# Side-chain preferences of a nanobody designed against an ArsR family regulator

The target is a bacterial ArsR family transcriptional regulator.

Target sequence: MDYENAAELLKIMGHPTRLRILMHLKNENKCVKNIWESLSLPQANVSQHLILMKNKGILNSERKGSQICYFLNNKSVMNILKYLEGGSDGLNP

Starting nanobody, numbered sequentially along the chain: QVQLVESGGGLVQAGGSLRLSCAASGFTVSKEAMYWYRQAPGKEREWVAAIDGRDGHTEYADSVKGRFTISRDNAKNTVYLQMNSLKPEDTAVYYCYVELDGDYWGQGTQVTVSA

Predicted structure:
């Protein structure tokens, strides 16, 4: 295991807003407008987190007309999200 | 030591242009997502633009799309904000920002747009 990269991944995921965004992108691509509308959060709040996660290799993006759409294709992140979703009564089942 | 220093602000007439600079030290600009924010008197700080360190992807707040351009010069470790077609509502203190092991802000540069 590359402990430095793994620690960085967990550090980036360790933000409530970023986790909410990742759960929305878990199974499908979404454009920036759809994300902030779904989360009822300001565009600025959502955009700063999306760009950071793209920069750190958690998300990728594509341009669709005048909008930018993001998608999650990191297997480690997907697996961590599945684990967290399954442990709703805490982080240790 | 991480440091961000903004410059290039000033007084300009509506319709005019300015270019802001953010000189960075203590980290490599081309490896990080870099941001511009602004804060008008009596308002909350708002996001303006961002540039991704990996592929240079840029995003903008709707209020500035088509008028502002974020860019960088990796050799100078500097981020720029080119502001065209300025309006009085663009009057604010403009801040450079990066998230590393914590939140790092510059001290800001004042932009004033007169009617």

All structures and binding outcomes described here are computational predictions, not measurements.

## CDR2 near target Lys54 and Tyr70

The Glu59→His mutant is predicted to be a weaker binder than the starting design, which remains the running best. Binder Glu59, in CDR2, lies against target Ile51, Ile68 and Tyr70 and hydrogen-bonds to the tyrosine. Histidine may be a poorer partner for the tyrosine hydroxyl than a carboxylate, but the mutant cannot be placed reliably on the target, so its contacts are unknown.

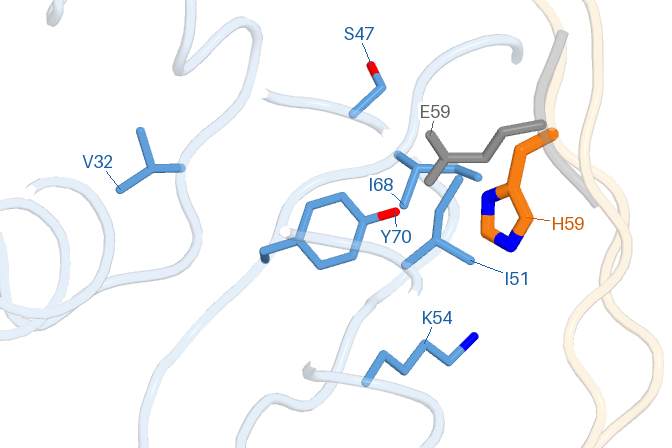
Glu59→His near target Ile51, Ile68 and Tyr70, with the old side chain in gray, the new one in orange and target residues in blue. Only one of the repeated predictions is pictured each time, with dashes for its possible hydrogen bonds; the text goes by what most predictions agree on, which may be fewer bonds.

The binder is next altered by Asp55→Lys, also in CDR2. Its predicted grip loosens, and the mutation is dropped. Binder Asp55 forms a salt bridge with target Lys54, whereas the mutant has no dependable binding geometry. Reversing the charge probably turns an attraction into repulsion between two lysines.

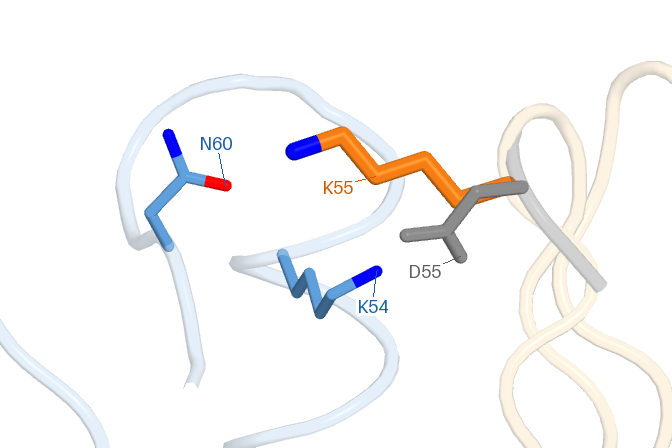
Asp55→Lys, laid onto the earlier design's pose, near target Lys54 and Asn60.

## The helical surface from target Gln48 to Lys56

Predicted affinity following Tyr35→Phe, in CDR1, turns out far higher, and this mutant becomes the running best. Binder Tyr35 rests on target Gln48 and hydrogen-bonds to the backbone of Gln48 and Leu52. Phenylalanine lacks the hydroxyl and instead packs against target Gln48, Ile51 and Leu52. Nearby, backbone hydrogen bonding to target Asn55 shifts from binder Gly53 and Arg54 to Ala33. The likely lesson is that a hydroxyl beside aliphatic side chains can cost more to strip of water than its hydrogen bonds repay.

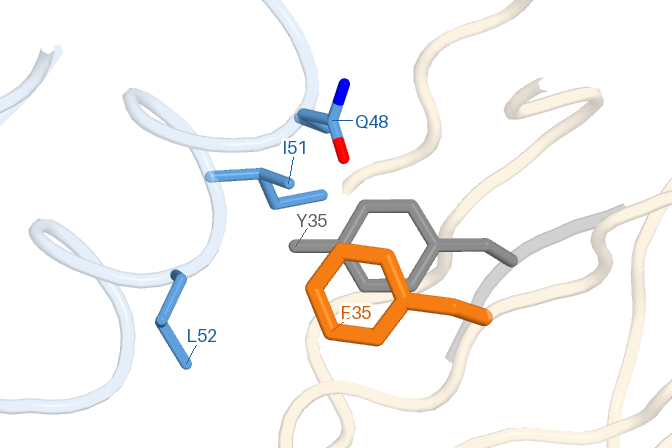
Tyr35→Phe beside target Gln48, Ile51 and Leu52.

The Ala50→Pro mutant, in CDR2, is modelled as a weaker binder than the running best and is set aside. Both residues contact target Ile51, but binder Tyr37 and Trp47 lose their packing against target Gln48, and binder Ala33 loses its hydrogen bond to target Asn55. A few new contacts form elsewhere, apparently without compensating. Proline restricts the backbone and has no amide hydrogen, which may unsettle its neighbours.

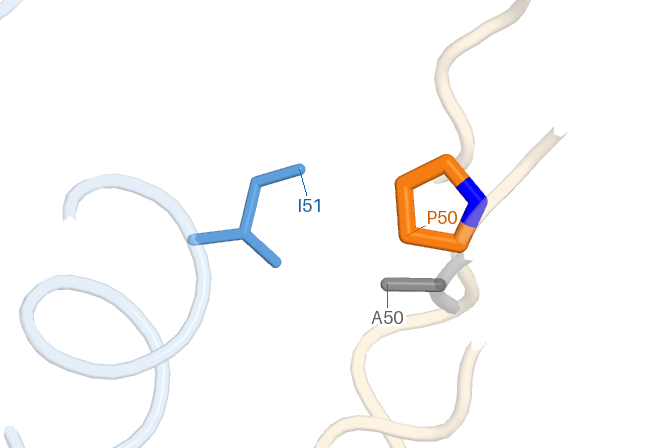
Ala50→Pro beside target Ile51.

Glu32→Trp and Phe35→Asn in CDR1 are introduced together with Asp52→Tyr in CDR2. The computed grip loosens greatly, and none is kept. In the running best, binder Glu32 and Asp52 form salt bridges with target Lys56 and Lys54, respectively, Asp52 also bonds to target Asn55, and binder Phe35 supplies nonpolar packing. The mutant gives up both charges and that ring and finds no reliable orientation, so the loss cannot be assigned to one mutation.

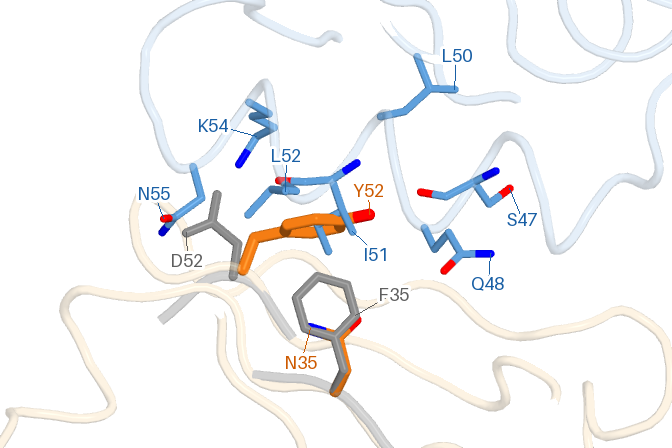
Asp52→Tyr and Phe35→Asn, laid onto the earlier design's pose, near target Gln48, Ile51, Leu52, Lys54 and Asn55.

Modelled affinity following Ala33→Val, in CDR1, is higher, and valine joins Phe35 in the running best. Alanine touches target Asn55 and bonds to it through the backbone, while valine packs against target Ile51 and Leu52 as well as Asn55. Its two extra methyl groups appear to cover this nonpolar patch better, although binder Phe35 cedes its contact with target Ile51, and binder Glu99 its contact with target Leu52.

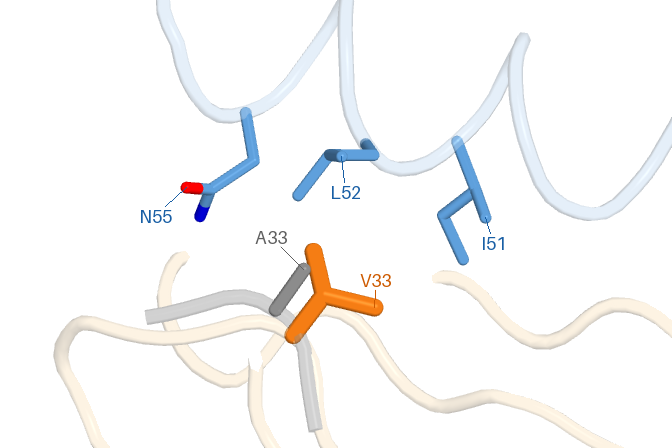
Ala33→Val beside target Ile51, Leu52 and Asn55.

## CDR1 and CDR2 around target Ile51

The Glu59→His mutant, now made with Val33 and Phe35 present, is predicted to bind more weakly than the running best, so glutamate stays. Histidine preserves the packing against target Ile51 but loses the hydrogen bond to target Tyr70, and binder Asp52 loses its salt bridge with target Lys54. These losses seem to outweigh new contacts from binder Trp47 and Arg54.

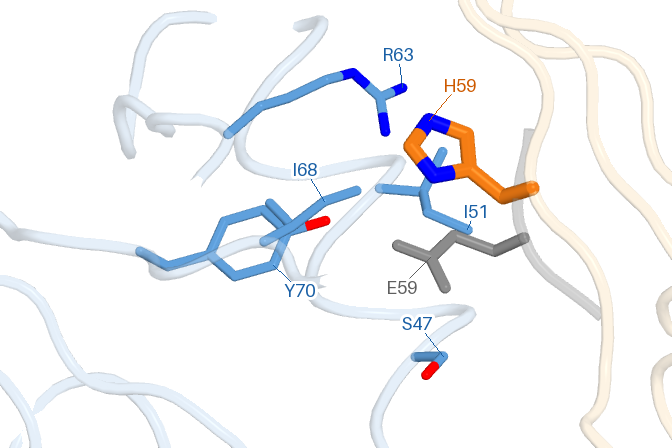
Glu59→His near target Ile51, Arg63, Ile68 and Tyr70.

The binder is then altered by Asp52→Glu. Its predicted hold weakens sharply, and aspartate is retained. Binder Asp52 touches target Ile51, pairs with Lys54 and hydrogen-bonds to Asn55, while the mutant's placement is too uncertain to assign contacts. Glutamate has the same charge and one more methylene, which suggests that the site depends on side-chain length and that charge alone is insufficient.

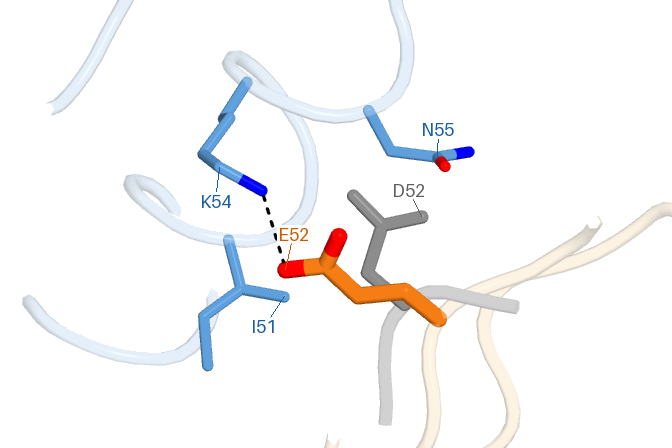
Asp52→Glu near target Ile51, Lys54 and Asn55.

Computed affinity following Phe35→Trp turns out far lower, and phenylalanine stays. Binder Phe35 at this stage rests on target Gln48, and tryptophan reaches target Ile51 as well. However, the salt bridge from binder Glu99 to target Arg18 disappears. The larger ring may shift the way the proteins sit together, though the contacts do not fully explain so large a loss.

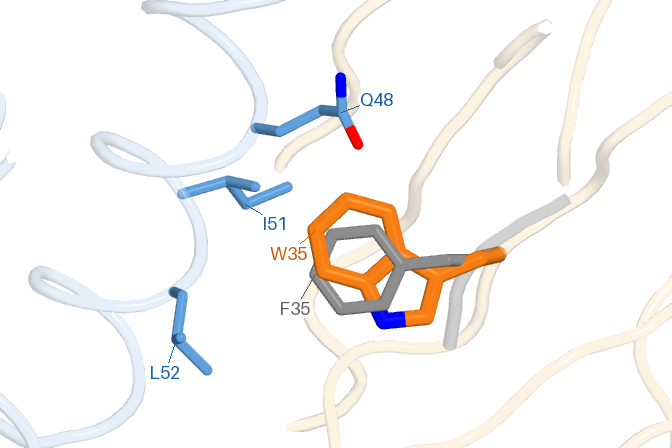
Phe35→Trp beside target Gln48, Ile51 and Leu52.

The mutant combining Glu32→Gly in CDR1 with Ile51→Leu and Arg54→Ile in CDR2 is expected to bind far more weakly than the running best and is discarded. Binder positions 51 and 54 only graze target Ile51 and Asn55, respectively, both before and after. The clearest change is the loss of the salt bridge from binder Glu32 to target Lys56, as glycine merely brushes target Asn55. That loss and a more flexible loop are plausible causes, but no mutant isolates them.

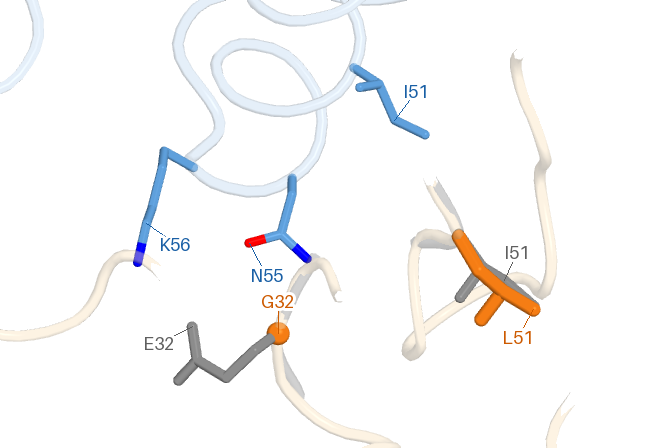
Binder mutations Glu32→Gly and Ile51→Leu near target Ile51, Asn55 and Lys56.

## CDR2, CDR3 and the target's N-terminal helix

The binder is altered by His57→Leu and Glu59→His in CDR2 and Glu99→Trp in CDR3. Its modelled grip tightens, and all three enter the running best. Binder His57 contacts target Ile51, Lys54, Ile68 and Tyr70, whereas leucine scarcely reaches Ile68. Binder His59 again keeps the contact with target Ile51 without the bond to Tyr70, and binder Asp52 again loses its salt bridge.

At binder position 99, a salt bridge to target Arg18 is exchanged for broad packing against target Glu8, Lys11, Ile12, Leu52 and Lys56. An indole ring can cover both aliphatic residues and the hydrocarbon stems of charged ones. This offers a plausible counterweight to the losses in CDR2, but the gain can be credited only to the three mutations together.

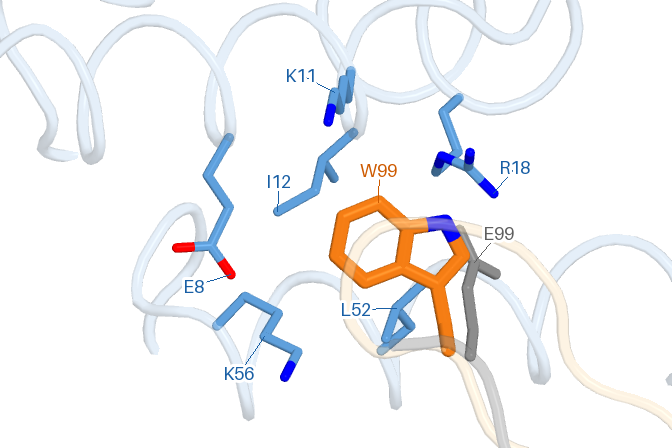
Glu99→Trp among target Glu8, Lys11, Ile12, Arg18, Leu52 and Lys56.

Predicted affinity following Asp52→Ala is far lower, and the mutation is rejected. Even without its salt bridge, binder Asp52 packs against target Asn55 and hydrogen-bonds to it. Alanine makes no lasting contact, and the backbone bond from binder Lys31 to Asn55 also goes, as does the contact of binder Trp99 with target Glu8. Aspartate therefore seems to help organise the loops around target Asn55.

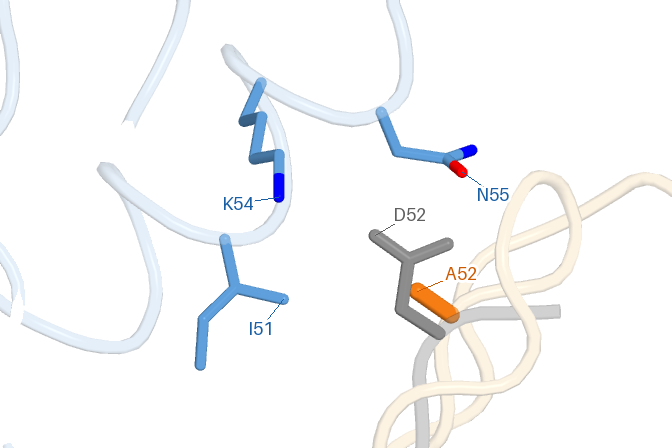
Asp52→Ala near target Ile51, Lys54 and Asn55.

The Asp101→Trp mutant, in CDR3, differs little from the running best in predicted binding and is not adopted. Aspartate only skims target Lys11. Tryptophan lies along target Glu4, Ala7 and Glu8, and its backbone bonds to Lys11. The added contact brings no clear benefit, perhaps because covering acidic residues with a largely nonpolar ring has its own cost.

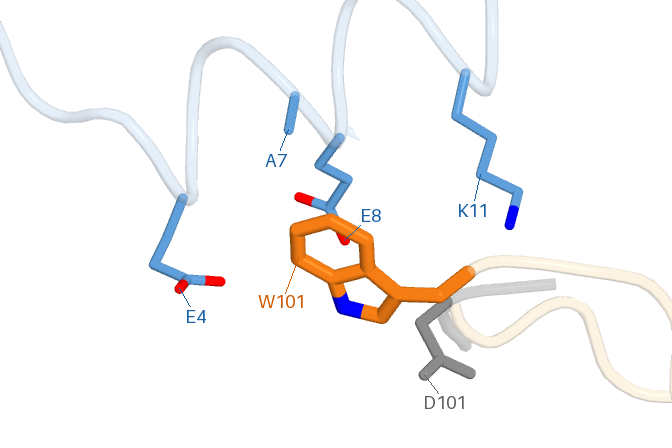
Asp101→Trp beside target Glu4, Ala7, Glu8 and Lys11.

The same position is altered by Asp101→Arg. The computed grip tightens, and this mutant becomes the running best. Arginine packs against target Glu8 and makes the backbone bond to target Lys11 that aspartate lacks. Since tryptophan makes both contacts too, charge is the likelier explanation. A cation replaces an anion near target Glu4 and Glu8, although no salt bridge is modelled.

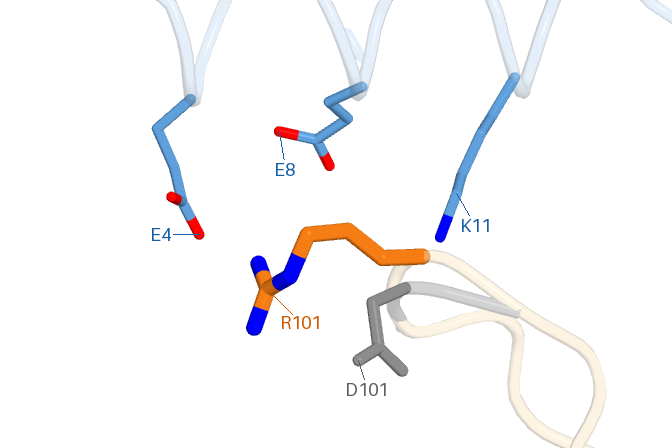
Asp101→Arg beside target Glu4, Glu8 and Lys11.

## The surroundings of target Asn55 and Ile51

Modelled affinity following Asp52→Tyr, now made alone, turns out far lower, and aspartate stays. The short side chain that bonds to target Asn55 gives way to a bulky ring, and no trustworthy arrangement of the complex emerges. Together with the glutamate and alanine mutants, this points to a need for a compact hydrogen-bond acceptor.

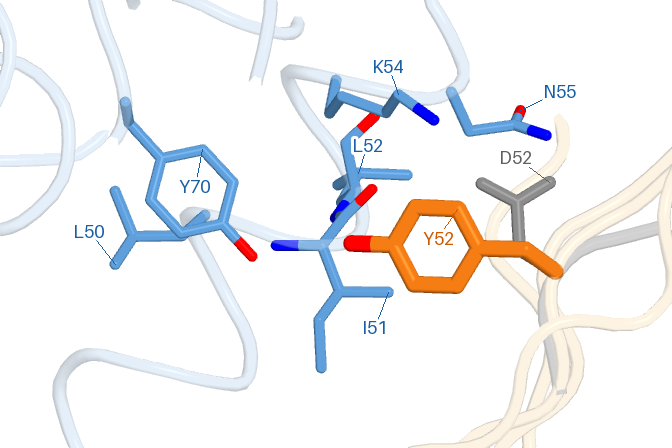
Asp52→Tyr, laid onto the earlier design's pose, near target Ile51, Lys54, Asn55 and Tyr70.

The Lys31→Phe mutant, in CDR1, is predicted to bind about as well as the running best, which keeps its lysine. Both residues hydrogen-bond to target Asn55 through their backbone, so the side chain probably contributes little.

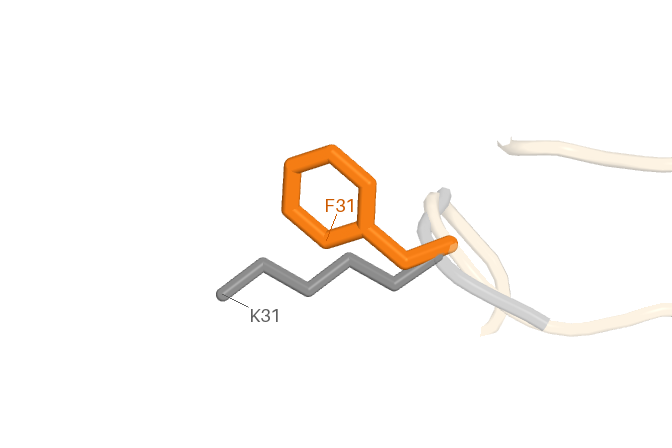
Lys31→Phe, with no target residue close enough to be drawn.

The binder is altered by the reversion His59→Glu. Its predicted grip stays much as it was, and histidine is retained. Glutamate keeps the contact with target Ile51 and restores the bond to Tyr70, and the salt bridge from binder Asp52 to target Lys54 returns. In exchange, binder Trp47 loses contact with target Ile51, and binder Arg54 with target Asn55. The two arrangements seem to balance here. Glutamate fares better in both earlier comparisons, so its advantage appears to depend on the rest of the binder.

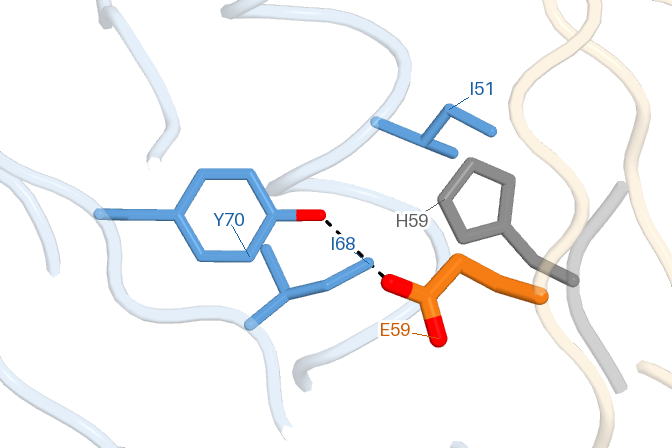
His59→Glu near target Ile51, Ile68 and Tyr70.

Computed affinity following Lys31→His is essentially unchanged, and the running best stands. The backbone bond to target Asn55 persists, as it does with phenylalanine, supporting the inference that this position acts through its main chain.

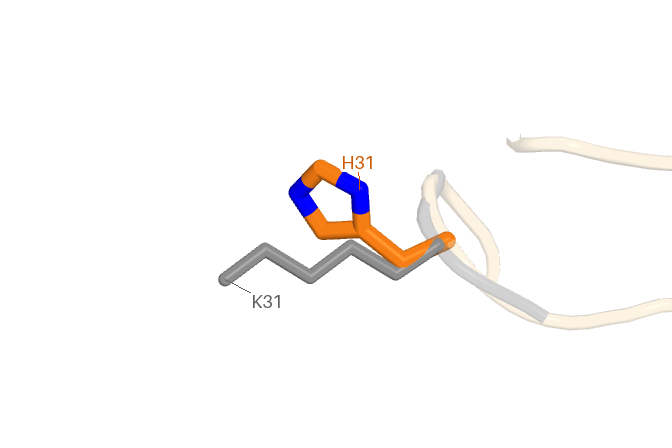
Lys31→His, with no target residue near enough to be shown.

The Ala50→Phe mutant is predicted to be a far weaker binder than the running best and is not kept. The methyl group of binder Ala50 sits directly against target Ile51, and with phenylalanine the binder has no well-defined placement. The ring probably needs more room than this site allows.

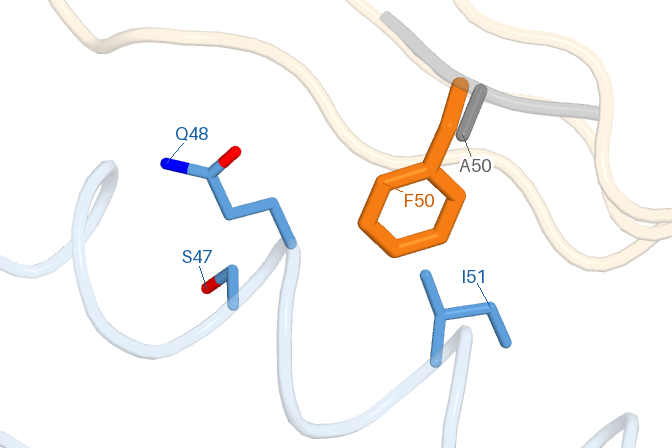
Ala50→Phe near target Ser47, Gln48 and Ile51.

## The interface as a whole

The best design overall carries Ala33→Val, Tyr35→Phe, His57→Leu, Glu59→His, Glu99→Trp and Asp101→Arg. It is predicted to bind far more strongly than the starting nanobody, and its interface is modelled with confidence.

Final sequence: QVQLVESGGGLVQAGGSLRLSCAASGFTVSKEVMFWYRQAPGKEREWVAAIDGRDGLTHYADSVKGRFTISRDNAKNTVYLQMNSLKPEDTAVYYCYVWLRGDYWGQGTQVTVSA

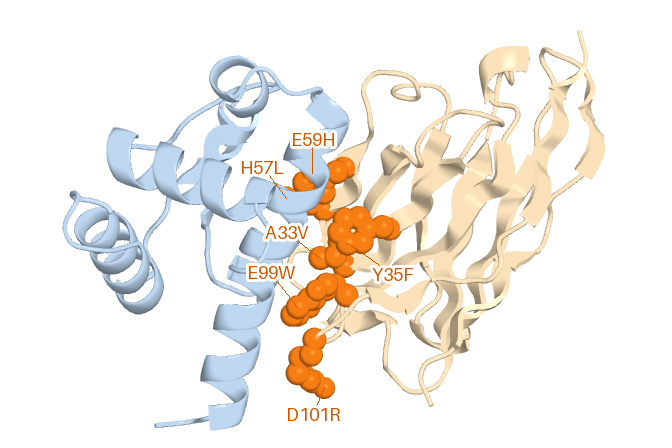
The final complex, with the target in pale blue, the binder in pale orange and the side chains that differ from the start as orange spheres.

The predictions favor a closely fitted nonpolar surface against the target helix bearing Gln48, Ile51 and Leu52. On the binder this means phenylalanine at 35, valine at 33 and alanine at 50, supported by framework Tyr37 and Trp47. Beside this core they favor binder Asp52 facing target Asn55, and acids opposite the target's lysines: binder Asp55 for Lys54 and, on less direct evidence, binder Glu32 for Lys56. Toward the target's N-terminal helix they favor arginine at binder position 101, while tryptophan at 99 packs broadly but is tested only in combination. Binder position 31 tolerates the side chains tried, and the preference at 59 depends on context.

The changes to avoid in the binder, according to the same predictions, are a hydroxyl or a larger ring at 35, proline or a bulky ring at 50, a positive charge at 55, and replacement of Asp52, even by glutamate.